# Mutating a nanobody against a VOC domain-containing protein

The nanobody (VHH) covers a helix and the loop that follows it near the C-terminal end of the target chain. The target is a VOC domain-containing protein from Sphingomonadaceae, possibly shown here as a single domain.

Target sequence: MATQADAGLSGVNRFIGRQFDQVAFVVDELEAAKERFGRIYGIQSWNTWRNLADGQSHKVYRGTPGDYQFSCAYGYVGDMQVELCQHDGGRSVYKDWLDTRGPGLHHLAFRLDERPEYEAACAAFEQQGAPLAMGGEIEGAGVWAYYDTVEQLGCYTELYWSSPAVLEIFERMKRGEQVEIAR

Starting binder sequence: QVQLVESGGGSVQAGGSLRLSCAASGSTSSIFEIGWFRQAPGKEREGVAALLPEVLATYYANSVKGRFTVSLDNAKNTVYLQMNSLKPEDTALYYCAAKTLDGRGRTDADAYTYWGQGTQVTVSA

Computed backbone of the complex, before any changes:
């Protein structure tokens, strides 16, 4: 049965794309998870980045300054980006999930093409009553936000924007290339 | 308009090393990505390595990974290709190429707008 909150959220669809850009899982340990997802889903190539909070600013966790630390691995099934998220420290929606549900599907994501579109989509989720649960900015690369749709949908909804440079990196990763950060 | 000039080619014995340079001039702020390509006689031009200067990301073809390294000297507007452990099959004309934002998301030679004249690398057995 739809609730008033569910009916309110129906307006957000005007601000997001017509496909998911990412499906993400929270996992206990990245290397074991990469092996497991690789075997089951046929993902042969992973790009892994650790300690991702070190490069982030404007960190927020449920209305307070964020102190989260996490690592991610990225693989692809066709055009779908599969993200594995490992909680490494502080408070995070990944830790919240692990503590209450264990490892599993955590969020679905929509990428917005431009910063103003991203900001408009974020405002729409907030105005319709989905609270910002966690977010941050990777200086020079992008900005991301998890909106709490867990009661309505069973997972978080991520909105993000990526710079042209990060989009190039994603395309290279999708083709199976290993991306290295020089200097 | 971007101009690219390669240098550093030459002849070397297998197992040797060479460093290629790609000096960029002109409207260098329009460069989104610098790529190294090579073409052996009778073969299609192939991508070897690339550098994305904004975030200093690098990419390598599987055949050269671990042996070749791309680097940037911003002060000189120059990209280098350090080639170690060279093999006879690395023999080719090596090109430096630049991609503008319009070529984003494409990795083949057609995505690159500006090209150097090439520098020959010959690796003897």
């Amino acid at each position: 049965m739809a609730t008033q909150a569910d009916a309110g959220l129906s307006g957000v669809n005007r601000f997001i794309g017509r496909q998911f850009d990412q499906v993400a899982f929270v996992v206990d340990e990245l290397e074991a998870a990469k092996e497991r997802f690789g075997r089951i889903y046929g993902i042969q190539s992973w790009n892994t980045w650790r300690n991702l909070a070190d490069g982030q600013s404007h960190k927020v966790y449920r209305g307070t300054p964020g102190d989260y630390q996490f690592s991610c691995a990225y693989g692809y099934v066709g055009d779908m980006q599969v993200e594995l998220c490992q909680h490494d420290g502080g408070r995070s929606v990944y830790k919240d999930w692990l503590d209450t549900r264990g490892p599993g599907l955590h969020h679905l994501a929509f990428r917005l093409d431009e910063r103003p579109e991203y900001e408009a989509a974020c405002a729409a989720f907030e105005q319709q009553g989905a609270p910002l649960a966690m977010g941050g900015e990777i200086e020079g690369a992008g900005v991301w936000a998890y909106y709490d749709t867990v009661e309505q949908l069973g997972c978080y909804t991520e909105l993000y924007w990526s710079s042209p440079a990060v989009l190039e990196i994603f395309e290279r990763m999708k083709r199976g290339e290993q991306v290295e950060i020089a200097r | 308009q971007v101009q690219l000039v390669e240098s550093g080619g030459g002849s070397v014995q297998a197992g040797g090393s060479l460093r290629l340079s790609c000096a960029a001039s002109g409207s260098t702020s329009s460069i989104f990505e610098i790529g190294w390509f090579r073409q052996a006689p009778g073969k299609e031009r192939e991508g070897v390595a690339a550098l994305l200067p904004e975030v200093l990301a690098t990419y390598y073809a599987n055949s050269v990974k671990g042996r070749f390294t791309v680097s940037l000297d911003n002060a000189k507007n120059t990209v280098y290709l350090q080639m170690n452990s060279l093999k006879p099959e690395d023999t080719a004309l090596y090109y430096c190429a630049a991609k503008t934002l319009d070529g984003r998301g494409r990795t083949d030679a057609d995505a690159y707008t500006y090209w150097g004249q090439g520098t020959q690398v010959t690796v003897s057995a």

Numbering is sequential along each chain and follows no antibody scheme. The target helix presents a small nonpolar patch (P164, A165, L167 and I169) beside the charged E168, R172 and R175, while the loop offers V179 and exposed backbone at E180 and A182. All structures and effects on binding come from computer modelling, not from measurement. Each mutant is built on and compared with the working design, the best sequence up to that point.

## 1. R106M

Carrying R106M, the binder is predicted to bind worse than the working design. In CDR3, R106 only grazes target E168 and R175. Methionine packs against E168, but neighbouring G105 loses its backbone hydrogen bond to that residue, and binder E33 and R104 lose some packing. Removing a positive charge near E168 may contribute.

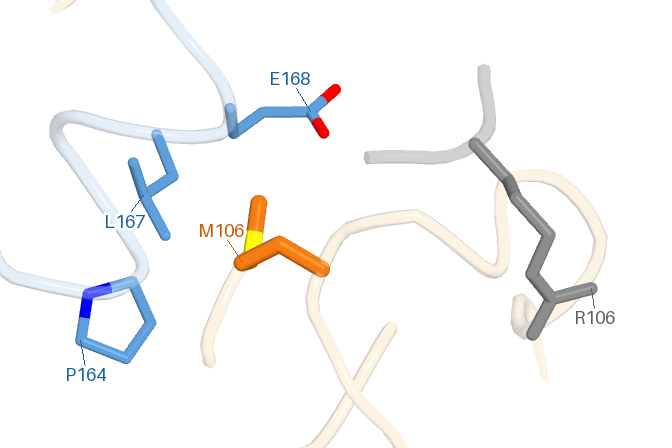
R106M near target P164, L167 and E168, with the old binder laid onto the new pose, the old side chain gray, the new one orange and target residues blue. In every panel, a dashed line is a polar contact in that particular model; a bond that most other predictions lack is treated as absent in the text.

## 2. R106P

Due to R106P, the modelled interaction is severely undermined, and no reliable binding arrangement emerges. Since the arginine makes so little contact, the likelier cause is proline's rigid backbone, which could distort the turn where binder G105 meets target E168 and R175.

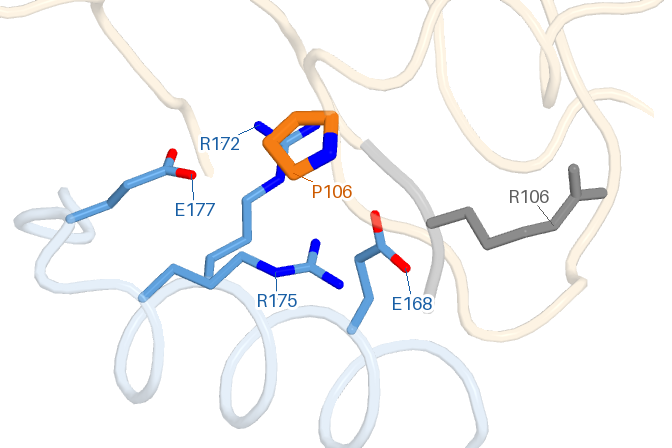
R106P laid onto the earlier design's pose, with target E168, R172, R175 and E177.

## 3. A57S

The A57S variant is predicted to bind far less strongly, and its position on the target becomes uncertain. A57 in CDR2 rests against target I169. Serine adds only a hydroxyl, but that group may be costly to bury against a hydrocarbon side chain.

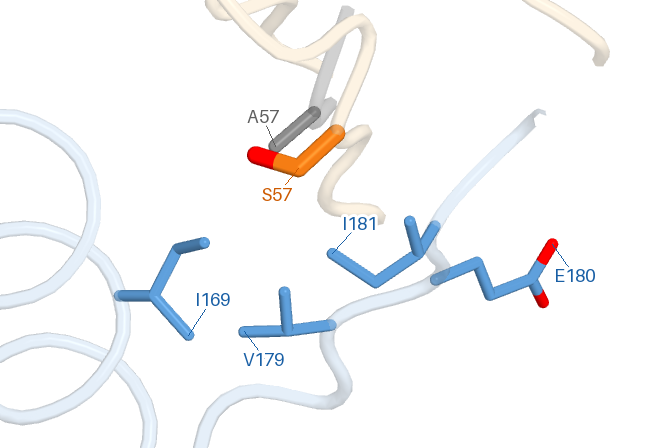
A57S with target I169, V179, E180 and I181.

## 4. L52K

Of the two, the working design and the L52K variant, the better predicted binder is the working design, by a wide margin. L52 in CDR2 lies against target A165 and E168. Lysine keeps these contacts, reaches I169 and forms a salt bridge with E168. The added contacts do not explain the decline, though burying a charge may cost more than the bridge returns.

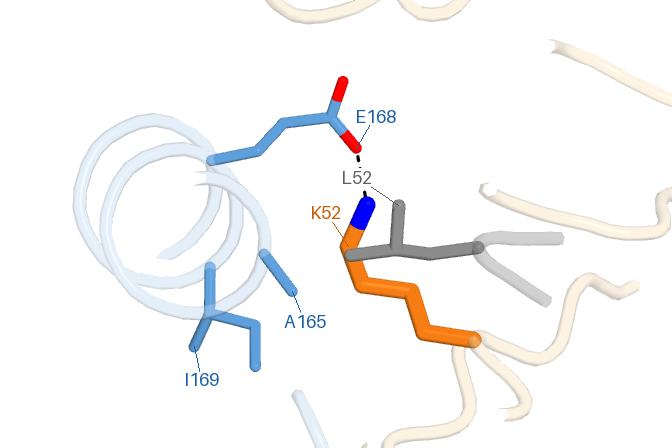
L52K with target A165, E168 and I169.

## 5. E33L/Y112L

With E33L/Y112L, the modelled complex seems much more loosely bound and has no dependable geometry. E33 in CDR1 forms a salt bridge with target R172, which Y112 in CDR3 also brushes. Leucine can neither pair with that charge nor hydrogen-bond to it, but this mutant cannot apportion the loss between the positions.

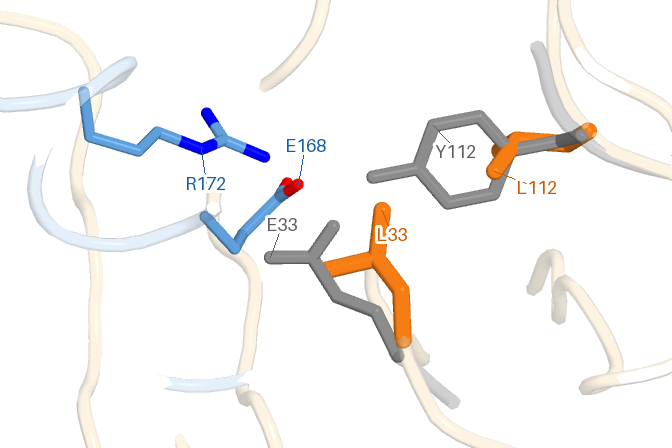
E33L/Y112L laid onto the earlier design's pose, with target E168 and R172.

## 6. L56P

With L56P in place, the target is predicted to be engaged about as well as by the working design, which is retained. In CDR2, proline preserves leucine's packing and backbone hydrogen bond with target A182, while binder V55 shifts from A165 to I181. A contact made through the main chain plausibly depends little on the side chain.

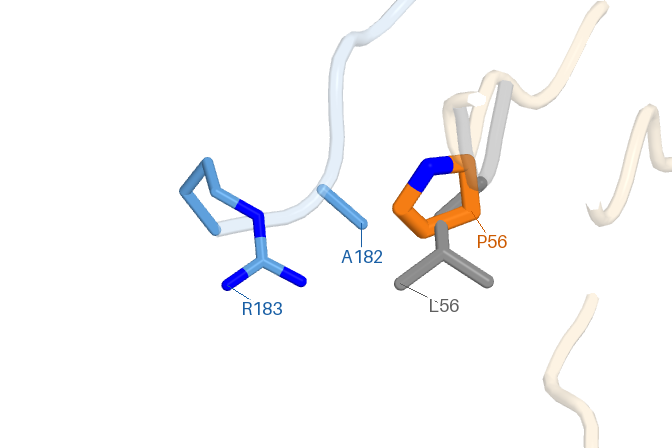
L56P with target A182 and R183.

## 7. E33N

Carrying E33N, the binder is expected to bind far worse and cannot be placed with confidence. Asparagine removes a negative charge close to target E168, which might seem helpful, but it also gives up the salt bridge with R172. Together with E33L/Y112L, this suggests that the bridge outweighs the repulsion.

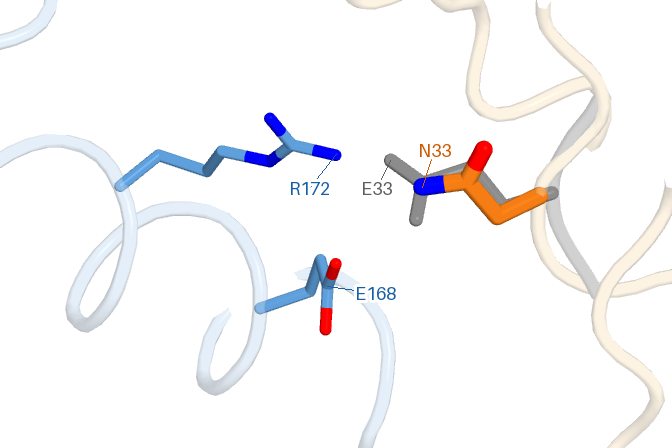
E33N laid onto the earlier design's pose, with target E168 and R172.

## 8. Y59H/G105I

Due to Y59H/G105I, the predicted interaction is greatly weakened, leaving no well-defined complex. Y59 in CDR2 packs against target R172 and V179, and histidine offers a more polar surface there. G105 brings the CDR3 backbone up to target E168 and R175, where isoleucine may not fit. Either mutation could be responsible.

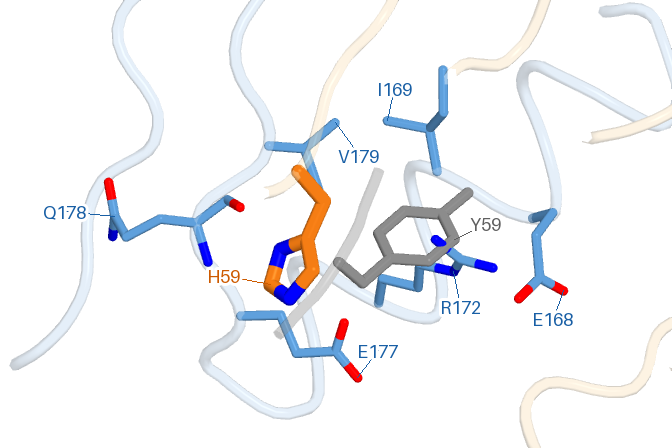
Y59H with target E168, I169, R172, E177, Q178 and V179.

## 9. T58M

The T58M variant is expected to bind about as strongly as the working design and is not carried forward. This CDR2 position keeps its backbone hydrogen bond with target E180. Methionine adds packing against E180 and A182, and binder Y60 also reaches E180, without evident benefit. As at position 56, the main chain appears to matter most.

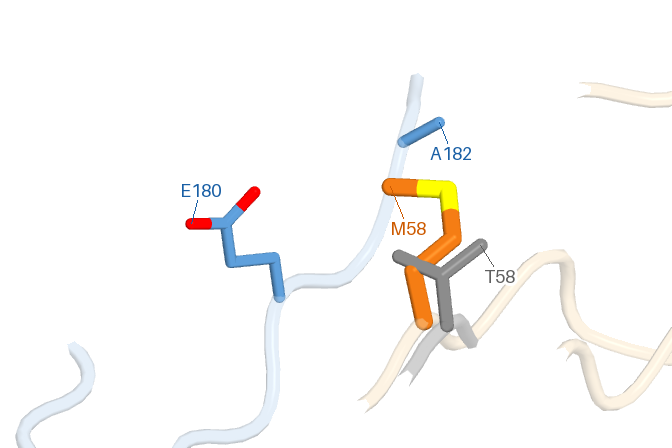
T58M with target E180 and A182.

## 10. L52F

Between the working design and the L52F variant, the prediction strongly favors the working design. The mutant finds no convincing placement. Phenylalanine is nonpolar like leucine, but its rigid ring may be too large for the space against target A165 and E168. With L52K, this points to limits on both size and charge.

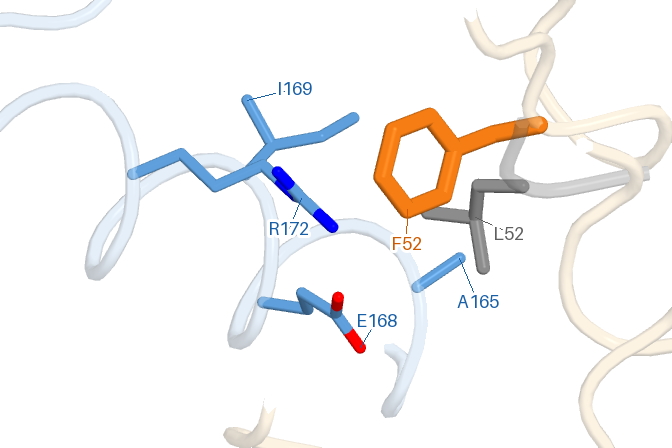
L52F with target A165, E168, I169 and R172.

## 11. K99R

With K99R, the computed complex seems about as tightly bound, so the working design stands. Arginine at this CDR3 position keeps the salt bridge with target E168 and no longer sits close to the like-charged R172. Binder E33, R104 and G105 lose the same contacts as in R106M, so those losses alone are unlikely to explain that earlier decline.

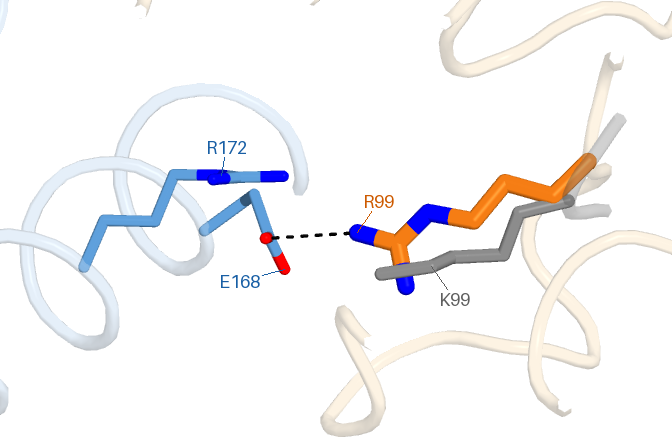
K99R with target E168 and R172.

## 12. Y59G/Y112T

With Y59G/Y112T in place, the target is predicted to be engaged far worse, with no trustworthy binding mode. Glycine removes the side chain covering target R172 and V179, and threonine shortens another that skims R172. Lost cover around this arginine is a plausible cause, although neither mutation is isolated.

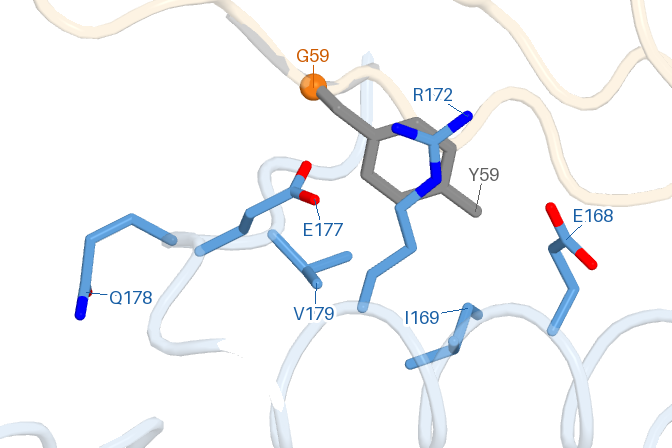
Y59G laid onto the earlier design's pose, with target E168, I169, R172, E177, Q178 and V179.

## 13. Y59L

Carrying Y59L, the binder is predicted to bind better, and this mutant becomes the working design. Leucine keeps the packing against target R172 and V179 and adds E177. Binder Y60 gains contact with E180 and E33 loses packing on E168, but both shifts also occur in neutral mutants. A compact aliphatic side chain may simply fit between helix and loop better than tyrosine.

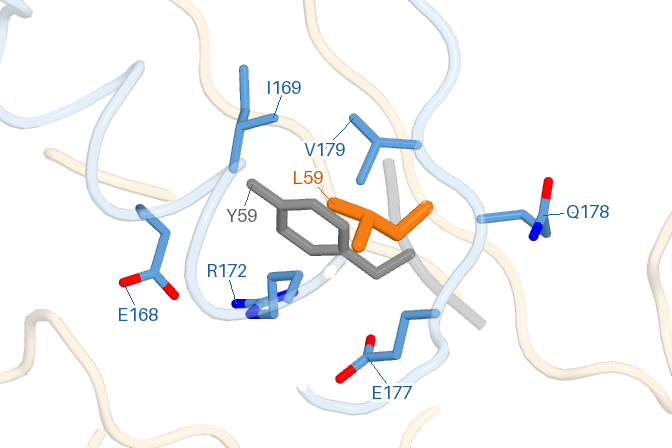
Y59L with target E168, I169, R172, E177, Q178 and V179.

## 14. F32L

Due to F32L, the modelled interaction is reinforced, and the mutation joins Y59L in the working design. Leucine in CDR1 touches the same target residues as phenylalanine, P164, A165 and E168, while binder R104 regains its original packing on L167. The contacts say little about the gain, but a smaller side chain may settle more closely against the start of the helix.

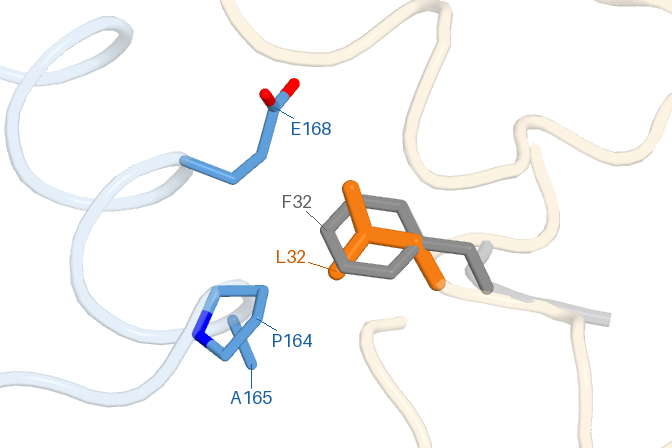
F32L with target P164, A165 and E168.

## 15. I34V/R106M

The I34V/R106M variant is predicted to bind less strongly than the working design. Position 34 in CDR1 has no consistent target contact with either side chain. At 106, the arginine's light contact with target E168 and R175 disappears and methionine supplies no lasting replacement. The result resembles that of R106M alone.

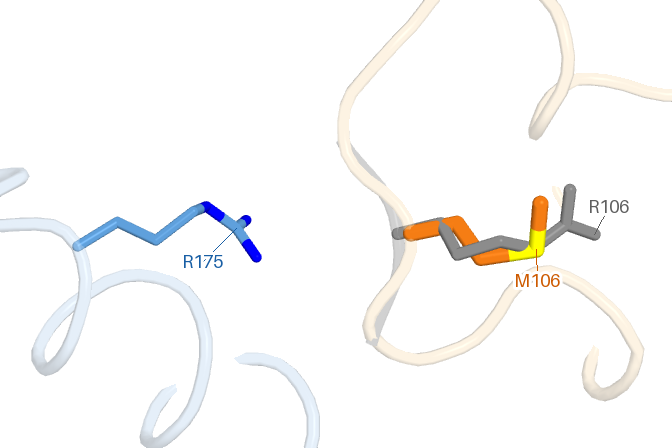
R106M with target R175.

## 16. I34V

Of the working design and the I34V variant, neither is clearly the better predicted binder, and I34 is kept. Neither side chain holds a contact with the target, so losing a methyl group plausibly matters little. This implicates R106M in the previous mutant's decline.

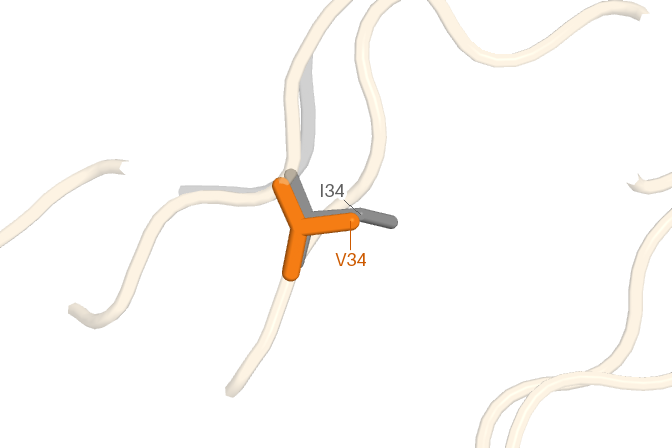
I34V, with no target residue close enough to be drawn.

## 17. D102E

With D102E, the modelled complex seems about as tightly bound, and the working design is unchanged. Glutamate lengthens this CDR3 side chain while preserving its charge, and like aspartate it forms no persistent contact with the target.

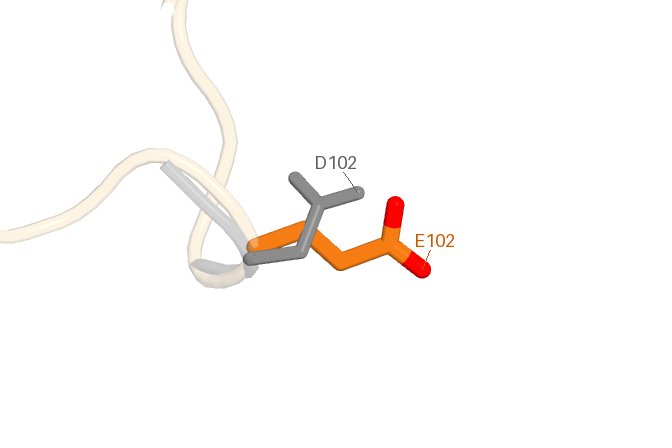
D102E, with no target residue close enough to be drawn.

## 18. L52I/R104L

With L52I/R104L in place, the target is predicted to be engaged better, and both mutations are kept. Isoleucine maintains contact with target A165 and E168 without adding bulk or charge. In CDR3, L104 retains the arginine's packing on target P164 and L167 but drops E168. A nonpolar residue should suit that patch, although the gain cannot be assigned to either mutation alone.

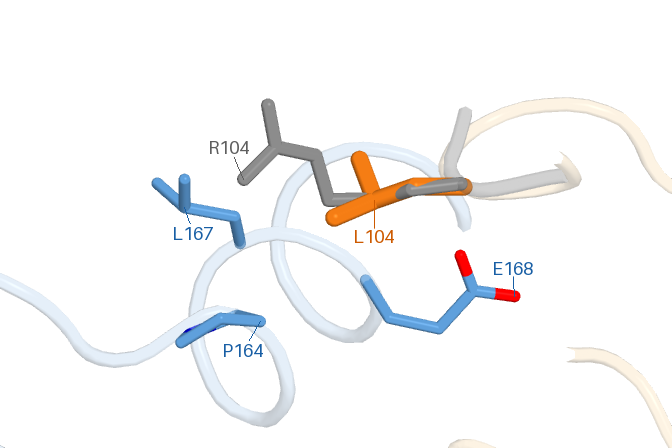
R104L with target P164, L167 and E168.

## The final design and what the target wants

The best design carries F32L/L52I/Y59L/R104L. Its interface is modelled with confidence, and it is predicted to bind far better than the starting nanobody.

Final binder sequence: QVQLVESGGGSVQAGGSLRLSCAASGSTSSILEIGWFRQAPGKEREGVAALIPEVLATLYANSVKGRFTVSLDNAKNTVYLQMNSLKPEDTALYYCAAKTLDGLGRTDADAYTYWGQGTQVTVSA

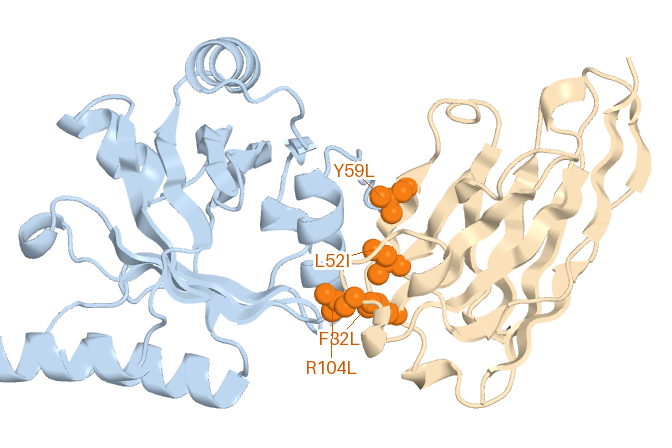
The whole final complex, with the target pale blue, the binder pale orange and side chains that differ from the start as orange spheres.

The predictions favor medium-sized aliphatic side chains over the target's nonpolar surfaces. Binder L32, I52, L101 and L104 cover the start of the helix around P164, A165 and L167, and L59 lies against R172, E177 and V179. Beside target I169, the small, nonpolar A57 is preferred to serine.

The charged middle of the helix calls for complementary partners: glutamate at binder position 33 for target R172, and lysine or arginine at 99 for E168. The final model also has hydrogen bonds from binder Y112 to R172 and from the G105 backbone to E168 and R175. The target loop is held by backbone hydrogen bonds from binder positions 56 and 58, where the side chains tried make little predicted difference.

The predictions disfavor lysine or phenylalanine at 52, a hydroxyl at 57, loss of the charge at 33, and methionine or proline in place of R106. G105 and Y112 change only within double mutants that fare badly, so keeping them is the cautious choice. Throughout, fit appears to matter more than added contacts.